The target is FabZ, a 3-hydroxyacyl-[acyl-carrier-protein] dehydratase from Planctomycetota: MPPPPILDLATLDCGKVLHSREEIYSFLPQRFEMSQLDGIIHVDHDNMIMAGFRDVRPDEWWCRGHMPGSPIFPGVLMMETAAQLAAFAQHIFVPIPGAVMGFGGIDGAKFRGAVIPPARIILVNKAVDPRQRKFSCATQAYLNGTMVFEGVIAGIQLKM

The starting design is a 75-residue minibinder: GMSELEKLYEIVRKYRRMKKISAEEFFEEVMEIVTDEELKERVKKLYEEFKDAKSRNEILDFIYKVLFEFIKHER

A model of the two together, with the target as the first chain:
Amino acid sequence: MPPPPILDLATLDCGKVLHSREEIYSFLPQRFEMSQLDGIIHVDHDNMIMAGFRDVRPDEWWCRGHMPGSPIFPGVLMMETAAQLAAFAQHIFVPIPGAVMGFGGIDGAKFRGAVIPPARIILVNKAVDPRQRKFSCATQAYLNGTMVFEGVIAGIQLKM
Amino acid sequence: GMSELEKLYEIVRKYRRMKKISAEEFFEEVMEIVTDEELKERVKKLYEEFKDAKSRNEILDFIYKVLFEFIKHER
């Protein structure tokens, strides 16, 4: 049984982008093909909830190899996308100048549906452990209102 | 001394802890620390967009947009 949604998805509007890709990657270090998020569309500062989206395109680098003749969005890229959303949430909810957040782990990862391009994935997270050098988010990803991924993403502050 | 960006981070953390916050008061605090005229104008433009913000959440959205401008400017 999938968990209940972190927030009411019907309230989200991808046409009202709060933070653009440019803004996201001004905080995050990923570049080029490693930049997974396309926009942030909701921030609830008091409850530490965030929503963003990722457009999965049929011309992406992985399509020819995963899987030849039948592109399916790789689960590892779904997890990377969730990790980048957690890192951005850390920058917003626990702002620390100069912090760089690495992928510290994932608990309870479950993939509940395939994502076949073209597709738009809505990701939602909620901080569950917003402590100093650790930052954990419950994360859910949705395709057309149906949960396709869930997991708890842990971030770890990197020494730079 | 603290850089302007570090000073802004301290202001942002303060406002996150406060129950009642004001976009005008935040704007005034930021204008006291920023020295670059181009950045001042970008912050003023953001303030004009957000000065009618009604909720704590909307004001925090404004605060983080200002933080983005400082980070972009440091590049």

On the target, the site takes in a helix bearing Glu22, Glu23, Ser26 and Phe27, the nearby Leu18 and His19, a stretch from Val43 to Asp46, and a largely nonpolar patch from Ile92 to Pro97. The binder covers most of this with its fourth helix, while its first helix lies by the patch. All structures and binding outcomes here are computed, and none has been measured. Each variant is built on, and compared with, the best design so far, which we'll call the template.

We begin with Leu67Ile, in the binder's fourth helix, where the leucine rests against the target's Phe27. Swapped into the template, it impairs predicted binding. Isoleucine still reaches Phe27, but the binder's first helix loses contacts with the target's Pro95 and Ile96. Moving the side chain's branch closer to the backbone may disturb how the helices sit together.

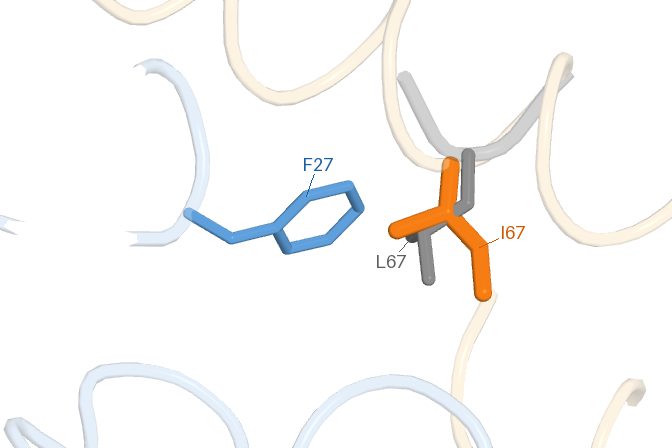
Leu67Ile beside the target's Phe27, with the old side chain in gray, the new one in orange and target residues in blue. Here and below, any dashes link polar atoms that lie close in one sampled model; the discussion ignores those that don't recur across predictions.

Asp61Tyr replaces a fourth-helix aspartate that touches the target's Leu18 and hydrogen-bonds to its His45. The mutation appears to compromise binding in the model. Tyrosine lies against Leu18 and His19 and bonds to the Leu18 backbone, but the His45 bond goes, as do the links from binder Asn57 to target Val43 and binder Lys72 to target Glu22. The ring probably costs more than it gains here.

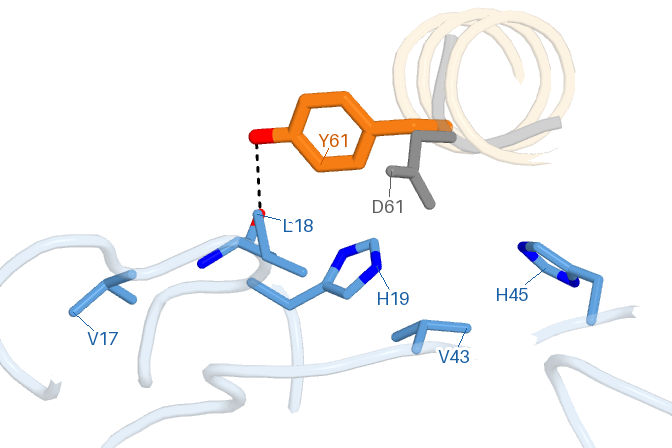
Asp61Tyr with the target's Leu18, His19 and His45.

Phe68Ile changes a binder ring that lies across the target's Glu22, Glu23 and Ser26. Predicted binding improves, and Ile68 joins the template. The isoleucine contacts His19, Glu23 and Phe27 instead, so the smaller side chain seems to find a better seat, with a hydrophobic partner in Phe27.

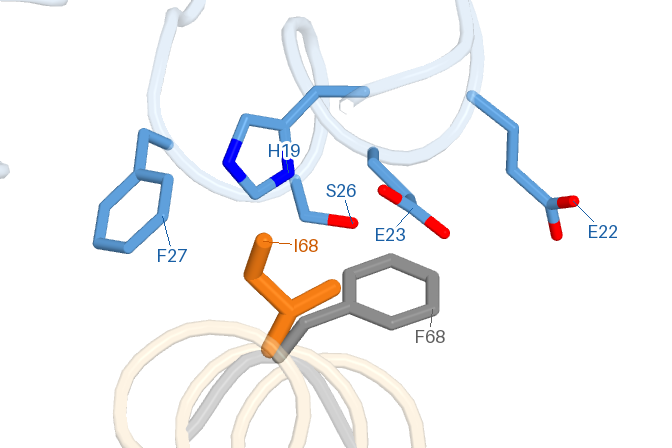
Phe68Ile among the target's His19, Glu22, Glu23, Ser26 and Phe27.

Arg56Lys alters the fourth-helix residue that forms a salt bridge with the target's Asp46. It renders the binder less sticky in the prediction. Lysine keeps the positive charge but makes no lasting contact with the target, which suggests that the bridge needs arginine's reach and its broad hydrogen-bonding tip.

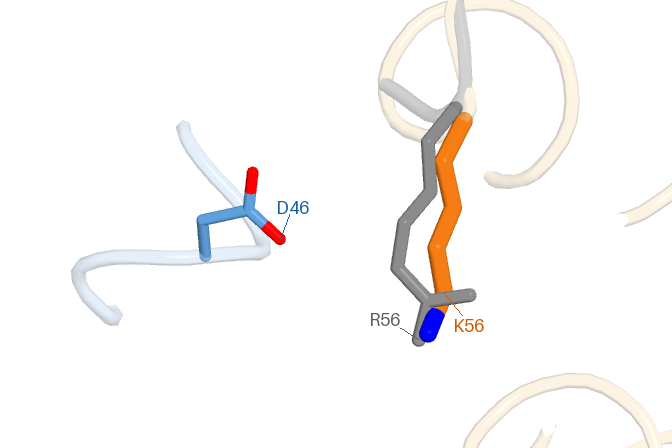
Arg56Lys and the target's Asp46.

Leu67Phe/Arg75Met pairs the leucine on the target's Phe27 with the binder's terminal arginine, which bonds to the backbone of target Ser26 and sits near the like-charged Arg31. The computed result is a large setback. No reliable binding arrangement emerges, so there are no contacts to interpret. Crowding at 67 and the loss of the arginine are both plausible causes.

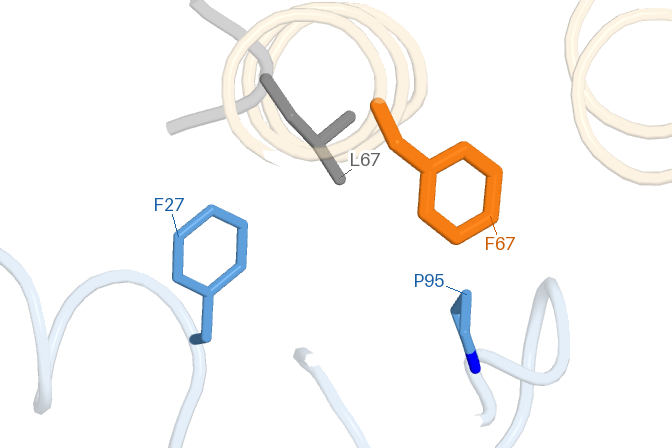
Leu67Phe with the target's Phe27 and Pro95.

Arg13His/Arg75Lys changes that terminal arginine along with one in the first helix that bonds to the backbone of the target's Pro95. This binder is predicted to engage the target far less tightly than the template does. Again the model cannot place it with confidence. Both failed pairs remove Arg75, which is suggestive, but neither isolates it.

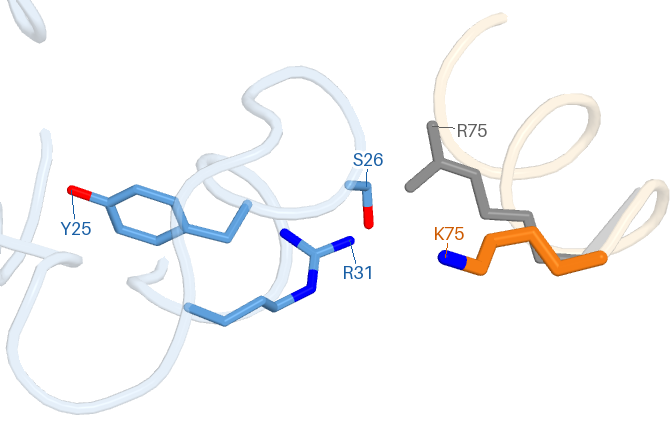
Arg75Lys near the target's Tyr25, Ser26 and Arg31.

Lys72Ile removes a salt bridge between the binder's fourth helix and the target's Glu22. The swap boosts predicted binding and is carried forward. Isoleucine nestles against Glu22 and Ser26. Exposed salt bridges compete with water and are often worth little, so a compact side chain covering this part of the target's helix may be the better bargain.

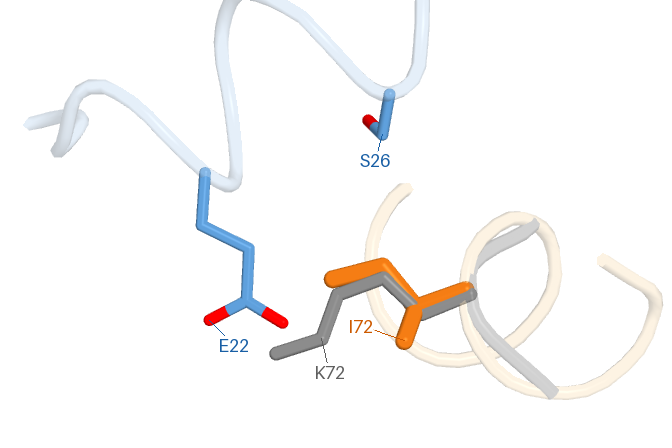
Lys72Ile against the target's Glu22 and Ser26.

Thr35Ser/Ile71Lys combines a binder loop residue that stays clear of the target with an isoleucine lying on the target's Ser26 and Phe27. The pair appears neutral in the calculation, and the template stands. Ser35 also stays clear, while Lys71 touches the same two residues as before, presumably using its hydrocarbon stem in isoleucine's place.

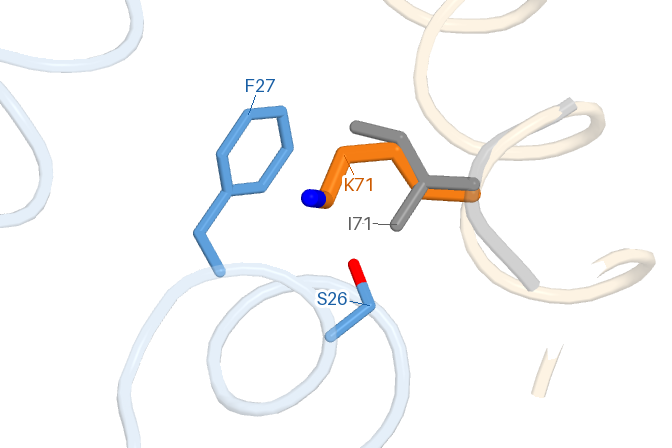
Ile71Lys over the target's Ser26 and Phe27.

Asn57Gly/Ile72Ala trims two fourth-helix residues: the asparagine bonds to the target backbone at Val43 and His45, and the isoleucine covers Glu22 and Ser26. Predicted binding worsens sharply. The model finds no convincing complex. Contacts at both ends of the helix are probably weakened at once, and glycine can loosen a helix too, but the blame can't be divided.

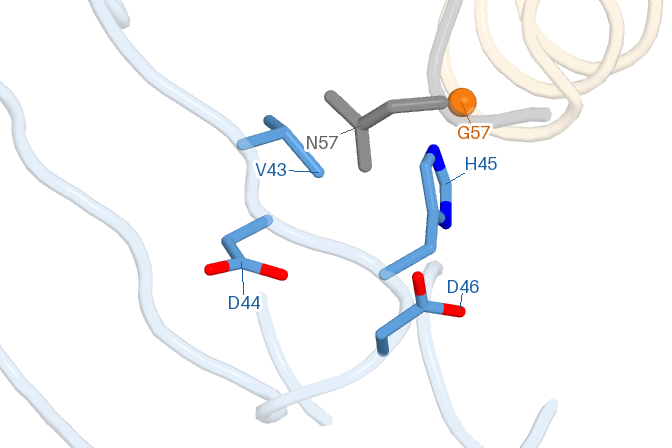
Asn57Gly by the target's Val43, Asp44, His45 and Asp46.

Asp61His returns to the binder aspartate between the target's Leu18 and His45. It makes the modelled binder less sticky. Histidine keeps the Leu18 contact but drops the bond to His45, and binder Ile68 loses touch with target His19. Binder Arg16 picks up a bond to His45, apparently without making up the difference. As with tyrosine, a ring seems to fit awkwardly in these surroundings.

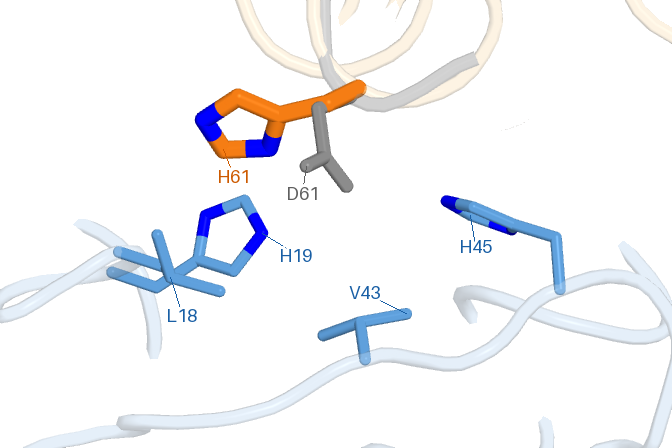
Asp61His with the target's Leu18, His19 and His45.

Asp61His/Tyr64Ser makes the same mutation and also shrinks the tyrosine one helical turn away, which leans on the target's His45 and Ile92 and bonds to the Ile92 backbone. The prediction is an improvement, and both mutations enter the template. His61 now touches Leu18 and His19 and bonds to His45 through its own backbone, while Ser64 keeps a contact with Ile92. Since histidine alone was a setback, the serine is what turns the result around, perhaps by making room for the helix to settle near His45.

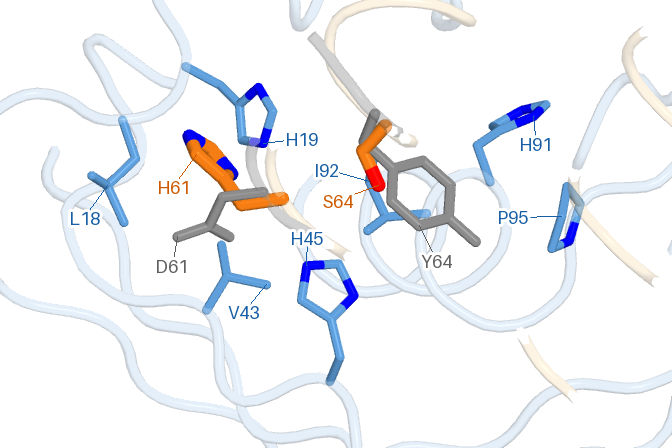
Asp61His/Tyr64Ser with the target's Leu18, His19, His45 and Ile92.

Tyr9Asn replaces the first-helix ring that spans the target's Pro95, Ile96 and Pro97. This binder is expected to hold the target far less tightly than the template. Asparagine reaches only Pro97, and the binder's Arg13 and Arg16 lose contacts with Pro95 and Phe93, respectively. Aromatic rings stack well on prolines, and this one likely steadies the whole first helix on the patch.

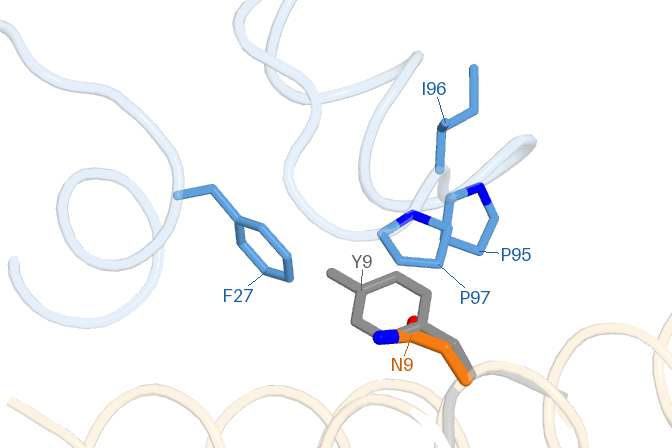
Tyr9Asn by the target's Pro95, Ile96 and Pro97.

Arg13Tyr sits one turn along, where the binder's arginine bonds to the backbone of target Pro95 and touches Pro97. Placed in the template, it leaves predicted binding about the same, and is not kept. Tyrosine makes no persistent contact with the target, so the arginine's contacts seem to count for little.

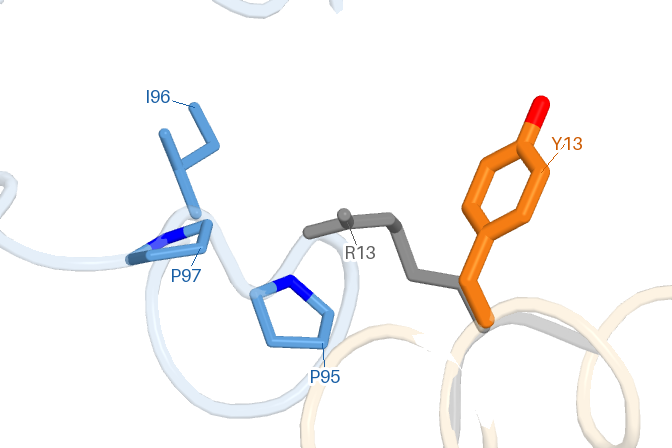
Arg13Tyr near the target's Pro95, Ile96 and Pro97.

Leu67Ala shortens the binder leucine that meets the target's Phe27. By the model's account, it compromises binding. Alanine no longer reaches the target and probably leaves a gap beside the ring. Together with the isoleucine result, this suggests that both length and shape matter at 67.

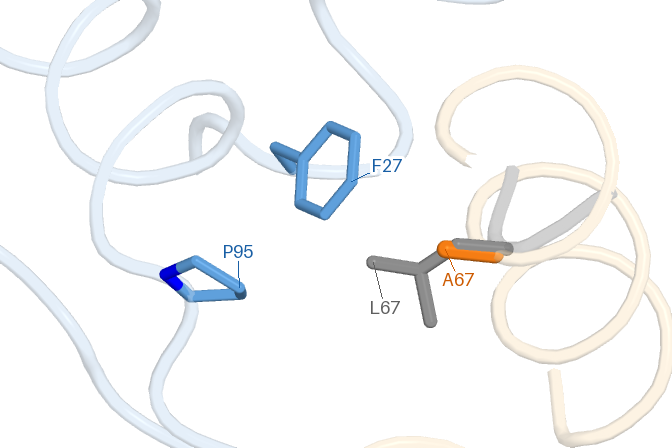
Leu67Ala with the target's Phe27 and Pro95.

Ile71Val takes one carbon from the binder side chain lying on the target's Ser26 and Phe27. Predicted binding holds, and the template keeps its isoleucine. Valine preserves both contacts, as lysine did, so this position seems to ask only for some hydrocarbon surface.

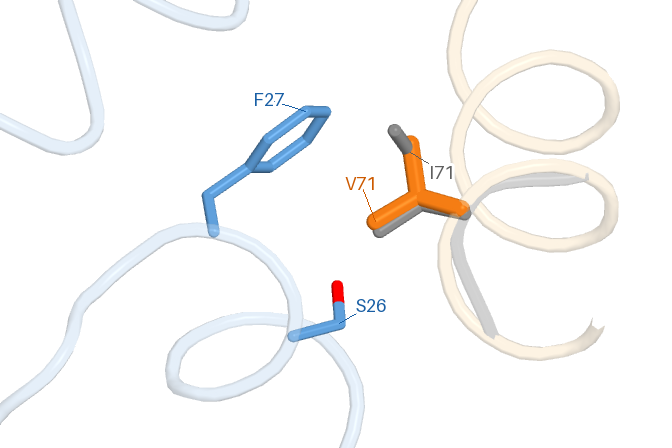
Ile71Val over the target's Ser26 and Phe27.

Arg56Gly strips away the binder side chain that pairs with the target's Asp46. The binder comes out less sticky in the calculation. The salt bridge is gone, and the binder's Arg13 and Arg16 also lose hydrogen bonds to the target's Pro95 and His45. Lysine and glycine both give up the bridge and both fare worse, so this charge pair appears to earn its place.

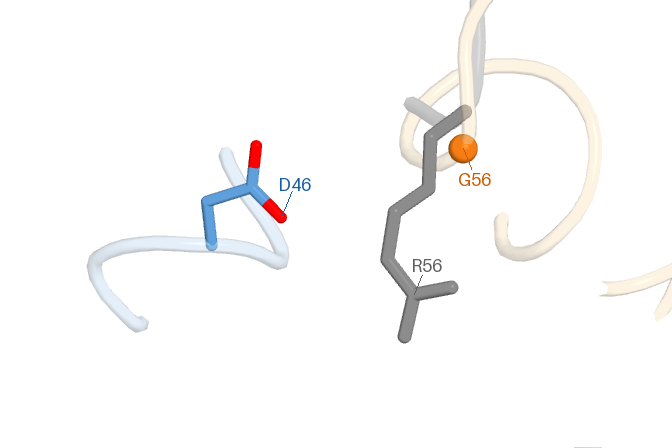
Arg56Gly and the target's Asp46.

Lys65Tyr/Leu67His changes two fourth-helix residues: a lysine that bonds to the backbone of target Leu18 and forms a salt bridge with Glu23, and the leucine on Phe27. The predicted outcome is a major setback. The binder shifts, with Tyr65 bonding to His19 and Glu23 and His67 moving onto Pro95. Binder Tyr9 loses its entire hold on Pro95, Ile96 and Pro97. That loss may explain much of the damage, though either mutation could be behind it.

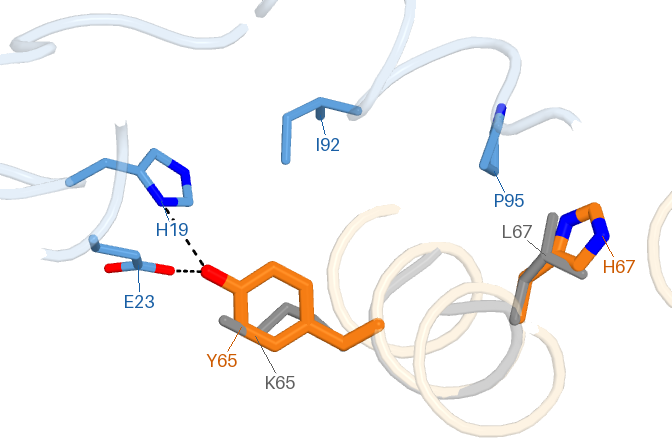
Lys65Tyr/Leu67His with the target's His19, Glu23, Ile92 and Pro95, the old binder overlaid on the new pose.

Arg13Ile/His61Asp replaces the binder arginine by the target's Pro95 and Pro97, and restores aspartate where histidine meets Leu18, His19 and His45. This binder is predicted to engage the target about as tightly as the template, which stays unchanged. Ile13 only grazes Pro95, while Asp61 touches Leu18 and bonds to His45 through both side chain and backbone. Unless the two mutations offset each other, histidine is not essential at 61 once Ser64 is present.

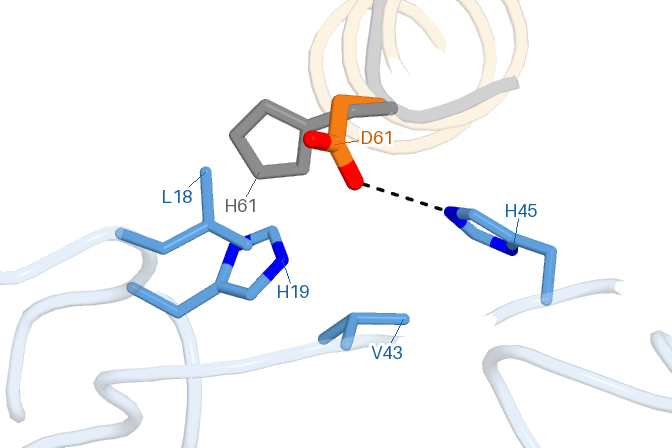
His61Asp with the target's Leu18, His19 and His45.

The best design overall carries Asp61His, Tyr64Ser, Phe68Ile and Lys72Ile, all in the fourth helix. It has a confidently modelled interface and is predicted to bind far better than the starting design.

Its sequence is: GMSELEKLYEIVRKYRRMKKISAEEFFEEVMEIVTDEELKERVKKLYEEFKDAKSRNEILHFISKVLIEFIIHER

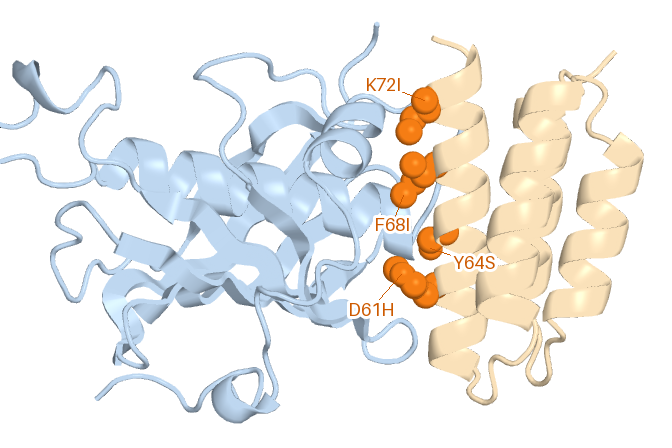
The final complex, with the target in pale blue, the binder in pale orange and the side chains that differ from the start as orange spheres.

So what does this target want from a binder? The predictions favor a broad ring like tyrosine at binder position 9 to cover the target's Pro95 to Pro97, arginine at 56 to reach Asp46, and leucine at 67 against Phe27. Along the target's helix from Glu22 to Phe27, they favor compact hydrophobic side chains, with isoleucine at both 68 and 72. Near the target's His45 and Ile92, they favor a small serine at 64, alongside histidine or apparently aspartate at 61. Binder positions 13 and 71 look more forgiving.

The predictions argue against a small polar residue at 9, against shortening or reshaping the side chains at 56 and 67, and against a ring at 61 while tyrosine remains at 64. The binder's Asn57, Lys65 and Arg75 are prudent to keep, although each was changed only in pairs that fared badly, so their individual worth remains uncertain.